User: Which surface of the target does this antibody Fv cover? The target is an S1 motif domain-containing protein from Chromobacterium.

Target: MPGPWQRESVKDGIRLNADVLSIRQTGLLVNQVPMMRLELKVWQDGFSRELTIEQLIDLGNMPRAGEKVEIMVDRHDPSRASYLRLAPAGDAPATRFP

Starting design: VH: QVQLVQSGAEVKKPGASVKVSCKASGYTFTDYLIHWVRQAPGQGLEWIGYIDPADGKTYYNQKFKNRVTMTRDTSTSTAYMELSRLRSEDTAVYYCARSPLWGDFPPRAMNIWGQGTTLTVSS VL: DIQMTQSPSSLSASVGDRVTITCKASQSVTKGSTSYLNWYQQKPGKAPKLLIYAASNLFSGVPSRFSGSGSGTDFTLTISPVQAEDFATYYCQQGLSELLTFGAGTKLELK

Co-folded model of the target and the binder:
Amino acid sequence: MPGPWQRESVKDGIRLNADVLSIRQTGLLVNQVPMMRLELKVWQDGFSRELTIEQLIDLGNMPRAGEKVEIMVDRHDPSRASYLRLAPAGDAPATRFP
Amino acid sequence: QVQLVQSGAEVKKPGASVKVSCKASGYTFTDYLIHWVRQAPGQGLEWIGYIDPADGKTYYNQKFKNRVTMTRDTSTSTAYMELSRLRSEDTAVYYCARSPLWGDFPPRAMNIWGQGTTLTVSS
Amino acid sequence: DIQMTQSPSSLSASVGDRVTITCKASQSVTKGSTSYLNWYQQKPGKAPKLLIYAASNLFSGVPSRFSGSGSGTDFTLTISPVQAEDFATYYCQQGLSELLTFGAGTKLELK
């Protein structure tokens, strides 16, 4: 049974690029994995919007403010997203995945 | 590259039907809505409806509801619009256009358009 | 049905001018802080191109001489300075209702 720290990943989603505008710890830890609050600028198809998510992020996969990342956005609820990984440095903001 | 490529021009008599195709490439077809929009000669743009290619659900402008059918084939990444009981007033260029799935963001903006298909309906 | 009224229907301008095109909705197309109003450019024989989304957001790759403003029922597209490639027809479109509607267009012609 998932608890409040164990948010379900987005399964029916659209993979998008985003810029990390800010990132901070919320103070919640689960098995020493911190719950992080991310403010993102999300790019889709030449459109952009801001999105805030909270997610447990393993220290080996931790993004920083100013970095480019890949996210998965729920197909039916664009406010639900999961951080996936860093994108390669130097990429232009992508409007969509190939 | 992302593109929508439509079938060629059609000439029809009143009372006939037409089926226009719109082949998508360069992206995941089921991740975006496909809209159909027409433009009569010298006139503005008129929205006909959309289809969600993932499940085939449609929403039609009520003006066309009894004469239009939108379908898709996910195996060929192709959307279709069929208009029946054609009238001379249906003479227009018919465009397909893509938007993101969510109606609130962007607010149903269509940023990728096909080249258009000219339909002429004449007796 | 939300009707969209554009004015003027046409206007003439010279390269370098500031041009303003208006769009009025028959009822508000603003819900919360989001205005469901988009602007397109269309040249003869070509499909429309998106310029502005959500009233004031410049679409990716669109030159900054285009700008949009407004809320509720009254919206404005501004081109400043007009360049030679800007002579075209401009459409507003609302996306608040499931029935999308366009304005009748404003043709921008070289003076």

Model: It covers strands and loops around target Ile14, Gln44 to Arg49, and Val73 to Pro78. Binder residues carry a VH or VL label, and numbering runs sequentially along each chain, without an antibody scheme. Every structure and effect here is predicted, and nothing comes from measurement.

User: VH Phe105, in CDR-H3, rests against target Phe47, Ser48 and Arg49. What's the binding verdict on VH Phe105→Arg?

Model: Unfavorable: predicted binding is weaker, so the starting design remains the running best. The variant has no reliable pose, but losing a ring and putting a positive charge near target Arg49 are plausible costs.

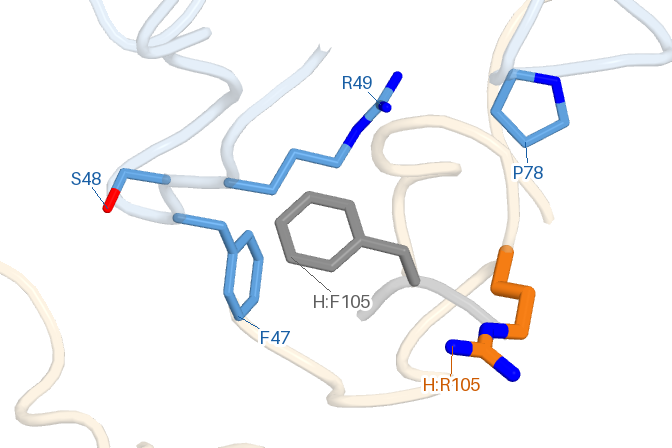
VH Phe105→Arg overlaid on the earlier pose, with the old side chain gray, the new one orange, and target Phe47, Ser48, Arg49 and Pro78 blue. These views use one predicted model apiece and draw its polar contacts as dashes; the description keeps to bonds found in a majority of the models.

User: VH Pro100 touches target Gln44 and Phe47. Does VH Pro100→Val improve recognition of the target?

Model: No, predicted recognition worsens, and proline stays. Valine's placement is uncertain; proline's ring may hold CDR-H3 in a shape that a branched side chain disturbs.

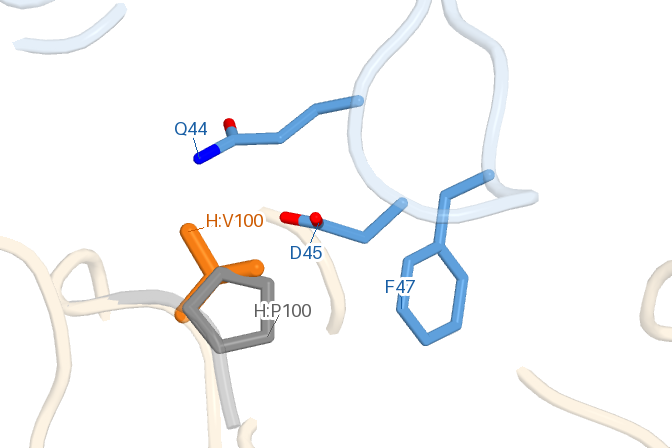
VH Pro100→Val with target Gln44, Asp45 and Phe47.

User: Framework residue VL Tyr53 lies against target Phe47 and hydrogen-bonds to the Ser48 backbone. True or false: VL Tyr53→Gly changes binding very little.

Model: False; modelled binding deteriorates, so tyrosine is kept. No dependable pose emerges, but glycine supplies neither the ring nor the hydroxyl, which probably explains the loss.

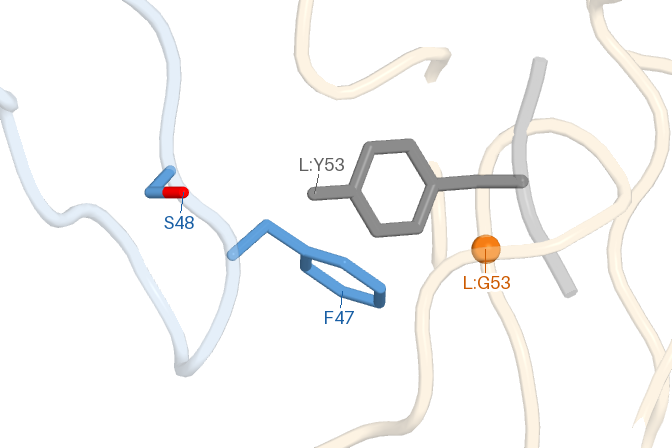
VL Tyr53→Gly with target Phe47 and Ser48.

User: VH Trp102 contacts target Ile14, Gln44, Val73, Arg75 and Pro78, and hydrogen-bonds to the backbone of Asp74 and Arg75. Does VH Trp102→Ile weaken the interaction?

Model: Yes, it weakens the predicted interaction and is dropped. The new contacts are unresolved, though isoleucine presumably covers less surface, and its side chain cannot donate a hydrogen bond.

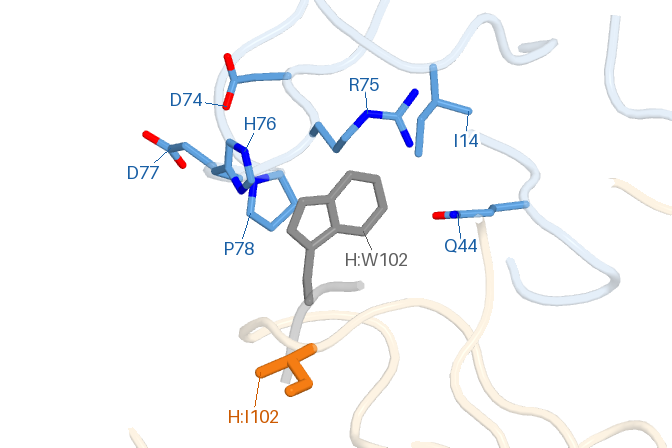
VH Trp102→Ile with target Ile14, Gln44 and Asp74 to Pro78.

User: VH Pro106 leans on target Phe47. So if I introduce VH Pro106→Ala, does binding go down?

Model: No, predicted binding goes up, making this the running best. Alanine still touches target Phe47, while VH Phe105 gains target Val42 and Gln44, and VH Trp102 loses that Gln44 contact. Removing proline's constraint may let the neighboring ring settle better.

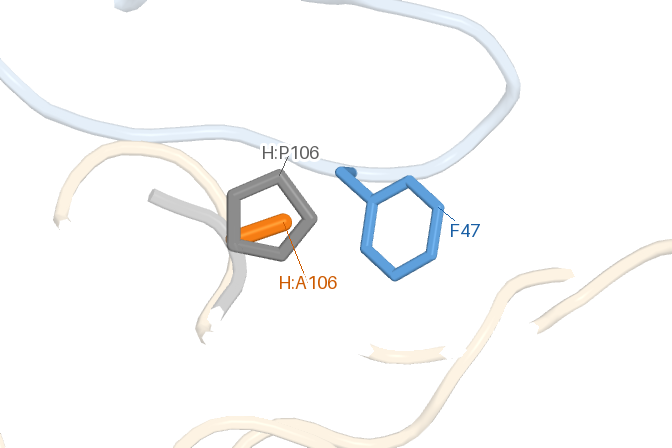
VH Pro106→Ala with target Phe47.

User: VH Pro100 now sits against target Phe47. Is VH Pro100→Lys better, worse, or the same as the running best?

Model: Far worse in predicted binding, so it is discarded. Lysine cannot be placed with confidence. Since valine also loses, this position seems to need proline's compact rigidity, and a long charged chain may add a further penalty.

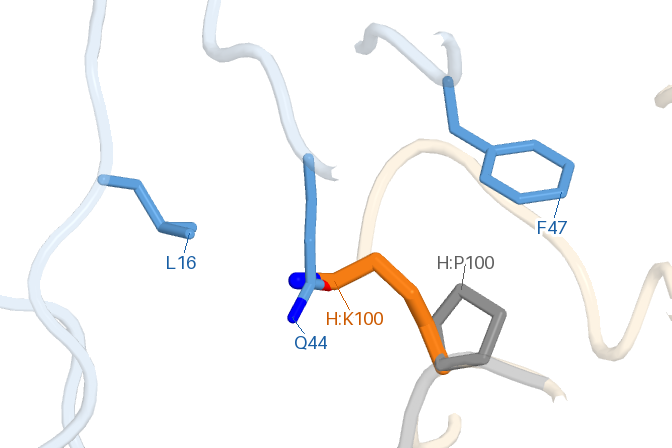
VH Pro100→Lys overlaid on the earlier pose, with target Leu16, Gln44 and Phe47.

User: VH Arg98 forms a salt bridge with target Asp45, VL Tyr53 engages target Phe47 and Ser48, and VL Phe59 covers target Asp45 to Phe47. What's the verdict on VH Arg98→Leu/VL Tyr53→Trp/VL Phe59→Asn?

Model: Unfavorable: computed binding is weaker, and none is kept. Tryptophan touches target Phe47 and Ser48 without the hydrogen bond, while leucine and asparagine find no lasting contact. VH Phe105 also loses target Phe47, and VH Asn111 its bond to the target Asp45 backbone. The missing salt bridge may matter, but this round cannot apportion blame.

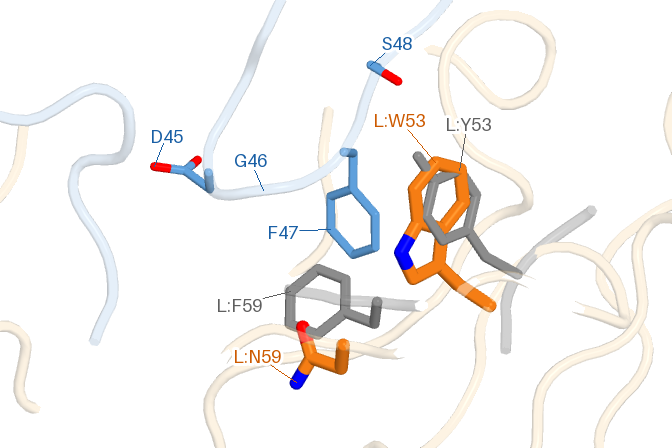
VL Tyr53→Trp/VL Phe59→Asn with target Asp45 to Ser48.

User: VH Asp104 only grazes target Arg49. Does VH Asp104→Glu improve recognition?

Model: No; predicted recognition is about the same, and aspartate stays. Glutamate just brushes target Arg49 and Pro78, so either acid is probably too peripheral for its length to matter.

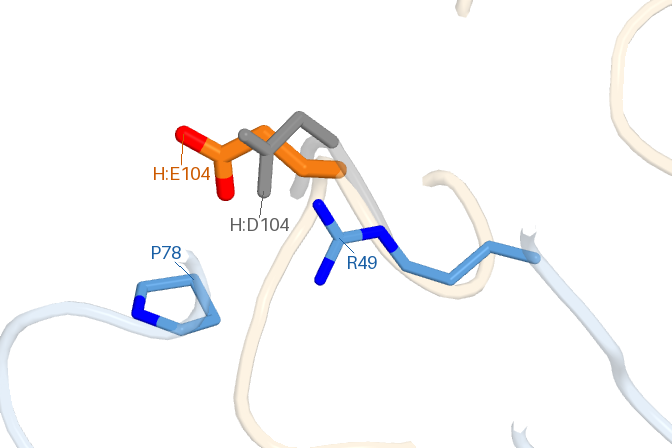
VH Asp104→Glu with target Arg49 and Pro78.

User: VH Phe105 now nestles among target Leu16, Val42, Gln44, Phe47 and Arg49. True or false: VH Phe105→Gln changes binding very little.

Model: False; predicted binding deteriorates, and the mutation is dropped. Its geometry is uncertain, but glutamine, like arginine, is probably too polar for the patch around target Leu16 and Val42.

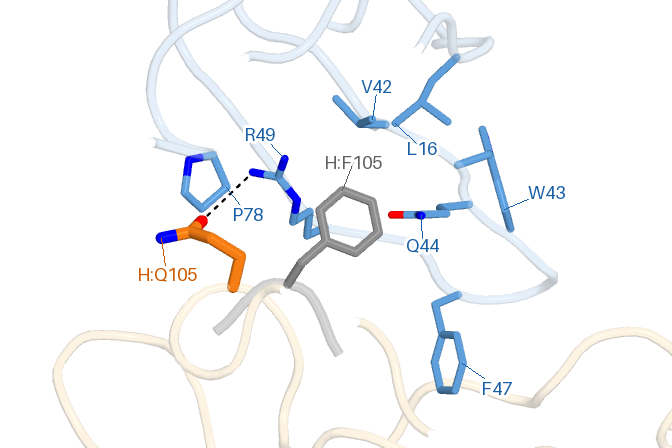
VH Phe105→Gln with target Leu16, Val42, Gln44, Phe47 and Arg49.

User: VH Ala54 skims target Arg75, VH Phe105 occupies that same patch, and VH Ala106 touches target Phe47. Does VH Ala54→Val/VH Phe105→Tyr/VH Ala106→Pro weaken the interaction?

Model: Yes, it greatly weakens the modelled interaction, so the running best stands. There is no trustworthy pose to inspect. Restoring proline undoes an earlier gain, and tyrosine's hydroxyl may be awkward to bury, but the three effects are not separated.

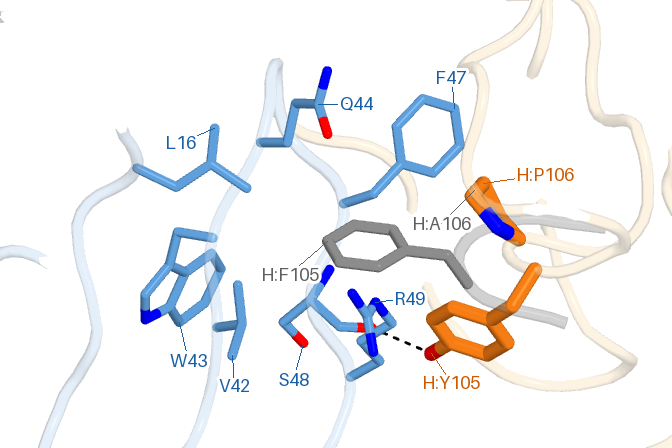
VH Phe105→Tyr/VH Ala106→Pro with target Leu16, Val42, Phe47 and Arg49.

User: VH Leu101 touches target Ile14 and Arg75, VH Phe105 holds its patch, and VL Phe59 spans target Asp45 to Phe47. If I introduce VH Leu101→Ile/VH Phe105→Trp/VL Phe59→Leu, does binding go down?

Model: No, it is predicted to go up, and all three enter the running best. VH Trp105 keeps target Leu16, Val42 and Arg49, trading Gln44 and Phe47 for Val73 and Pro78. VH Ile101 keeps the same partners, and VL Leu59 retains target Gly46 and Phe47. VH Pro100 regains target Gln44, and VH Trp102 its bond to the target Asp74 backbone. The larger ring may fill the hydrophobic patch better, though no mutation is isolated.

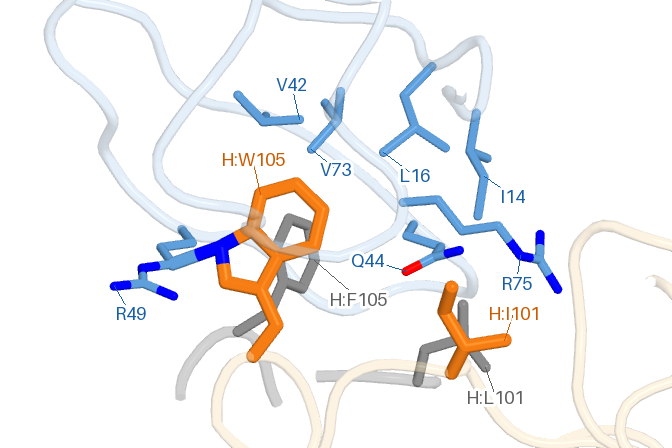
VH Leu101→Ile/VH Phe105→Trp with target Ile14, Leu16, Val42, Val73 and Arg75.

User: VH Ala54 hardly reaches target Arg75, VH Ile101 meets target Ile14 and Arg75, and VL Leu59 meets target Gly46 and Phe47. Is VH Ala54→Asp/VH Ile101→Leu/VL Leu59→Phe better, worse, or the same?

Model: Worse, by prediction, so it is set aside. Aspartate adds a salt bridge to target Arg75 and both reverted positions keep their partners, so the contacts do not explain the decline.

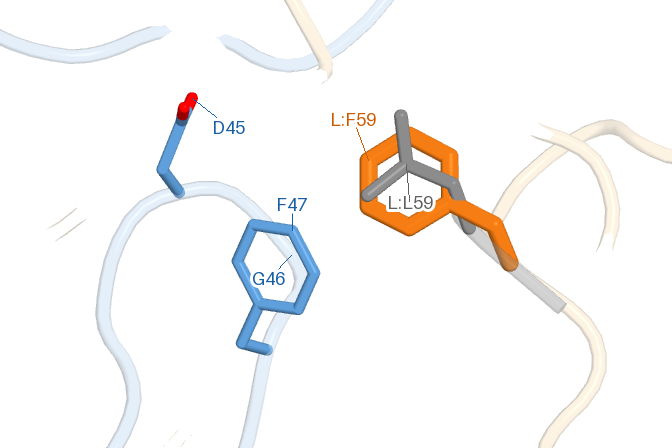
VL Leu59→Phe with target Asp45, Gly46 and Phe47.

User: VH Trp102 now contacts target Ile14, Leu16, Val73, Arg75 and Pro78, bonding to the Asp74 and Arg75 backbone. What's the verdict on VH Trp102→His?

Model: Very unfavorable: predicted binding is much weaker, and tryptophan stays. Histidine keeps the hydrogen bonds and touches target Arg75, His76 and Pro78, but loses Ile14, Leu16 and Val73. Together with the isoleucine result, this suggests that tryptophan's broad hydrophobic face is what is hard to replace.

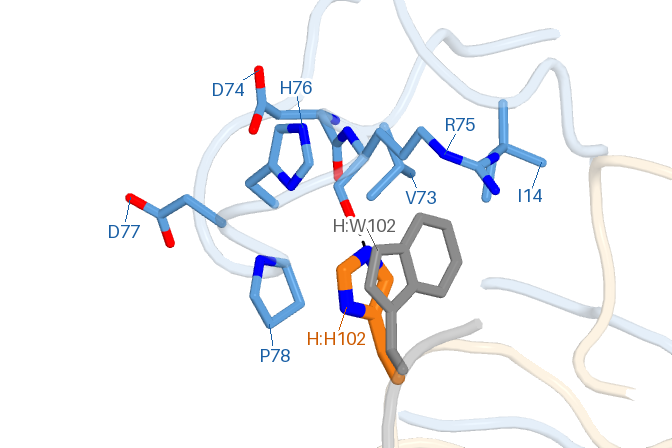
VH Trp102→His with target Ile14 and Val73 to Pro78.

User: VH Asn111 touches target Asp45 and hydrogen-bonds to its backbone. Does VH Asn111→Asp improve recognition?

Model: Yes, computed recognition improves, and this becomes the running best. Aspartate contacts target Phe47 and lies near Asp45, where like charges should repel. However, the VH Asp31 backbone gains a hydrogen bond to target Gln44, VH Tyr32 gains one to target Asp45, and VH Trp105 reaches target Ser48. A small shift across the interface may outweigh the repulsion.

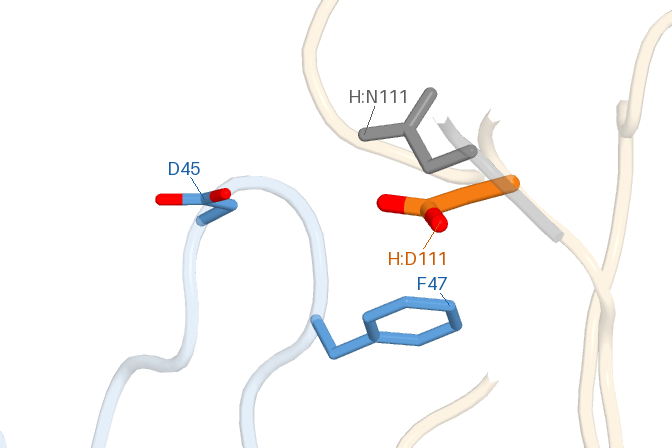
VH Asn111→Asp with target Asp45 and Phe47.

User: VH Ile101 touches target Ile14 and Arg75; VH Trp105, target Leu16, Val42, Ser48 and Arg49; and VH Asp111, target Phe47. True or false: VH Ile101→Leu/VH Trp105→Phe/VH Asp111→Asn changes binding very little.

Model: False; predicted binding deteriorates sharply, and the reversions are rejected. Leucine keeps the same partners, phenylalanine meets target Val42, Gln44 and Arg49 but misses Leu16, and asparagine bonds to the target Asp45 backbone again. The previous round's new hydrogen bonds vanish, as does the one from VH Trp102 to target Asp74. These losses probably act together, despite new packing elsewhere.

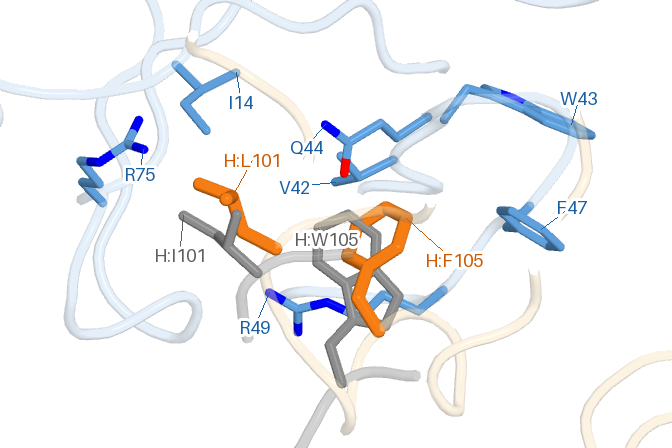
VH Ile101→Leu/VH Trp105→Phe with target Ile14, Val42, Gln44, Arg49 and Arg75.

User: VH Asp31, in CDR-H1, touches target Ile14 and bonds through its own backbone to target Gln44. VH Gly103 and VH Arg108 have no consistent target partner. Does VH Asp31→Tyr/VH Gly103→Pro/VH Arg108→Lys weaken the interaction?

Model: No, the predicted interaction tightens, and all three are carried forward. Tyrosine preserves those contacts and adds a hydrogen bond to the target Arg15 backbone, while proline and lysine still lack steady partners. The new bond may help, and proline may stiffen CDR-H3, but their shares are unknown.

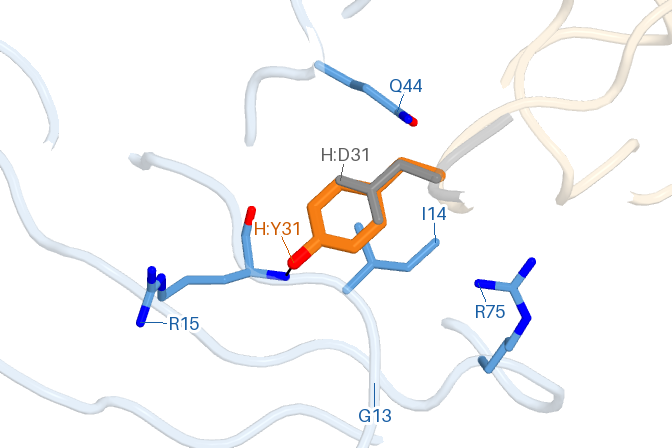
VH Asp31→Tyr with target Gly13, Ile14, Arg15, Gln44 and Arg75.

User: Which design is best overall?

Model: The one from that round, which has a confidently modelled interface and is predicted to bind far better than the start. It carries Asp31→Tyr/Leu101→Ile/Gly103→Pro/Phe105→Trp/Pro106→Ala/Arg108→Lys/Asn111→Asp in VH and Phe59→Leu in VL.

Final design: VH: QVQLVQSGAEVKKPGASVKVSCKASGYTFTYYLIHWVRQAPGQGLEWIGYIDPADGKTYYNQKFKNRVTMTRDTSTSTAYMELSRLRSEDTAVYYCARSPIWPDWAPKAMDIWGQGTTLTVSS VL: DIQMTQSPSSLSASVGDRVTITCKASQSVTKGSTSYLNWYQQKPGKAPKLLIYAASNLLSGVPSRFSGSGSGTDFTLTISPVQAEDFATYYCQQGLSELLTFGAGTKLELK

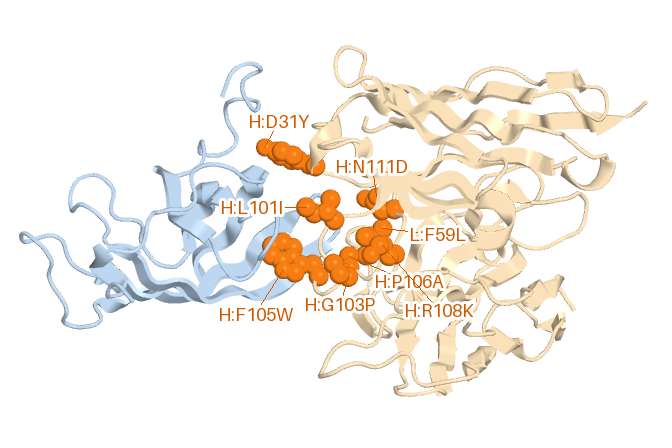
The final complex, with the target pale blue, the binder pale orange and the changed side chains as orange spheres.

User: What does this target want from a binder?

Model: The predictions favor large aromatic side chains over target Ile14, Leu16, Val42 and Val73: tryptophan at VH 102, which also bonds to the target backbone, and probably at VH 105. Around target Phe47, they favor rigid VH Pro100, small VH Ala106 and aromatic VL Tyr53, plus VH Asp111 despite its charge. The best design also keeps salt bridges from VH Asp52 to target Arg75 and from VH Arg98 to target Asp45. VH Tyr31, VH Ile101 and VL Leu59 are supported only in combinations.

The predictions argue against shrinking VH 102, putting charged or strongly polar side chains at VH 105, replacing VH Pro100, restoring VH Pro106 or stripping the ring from VL 53.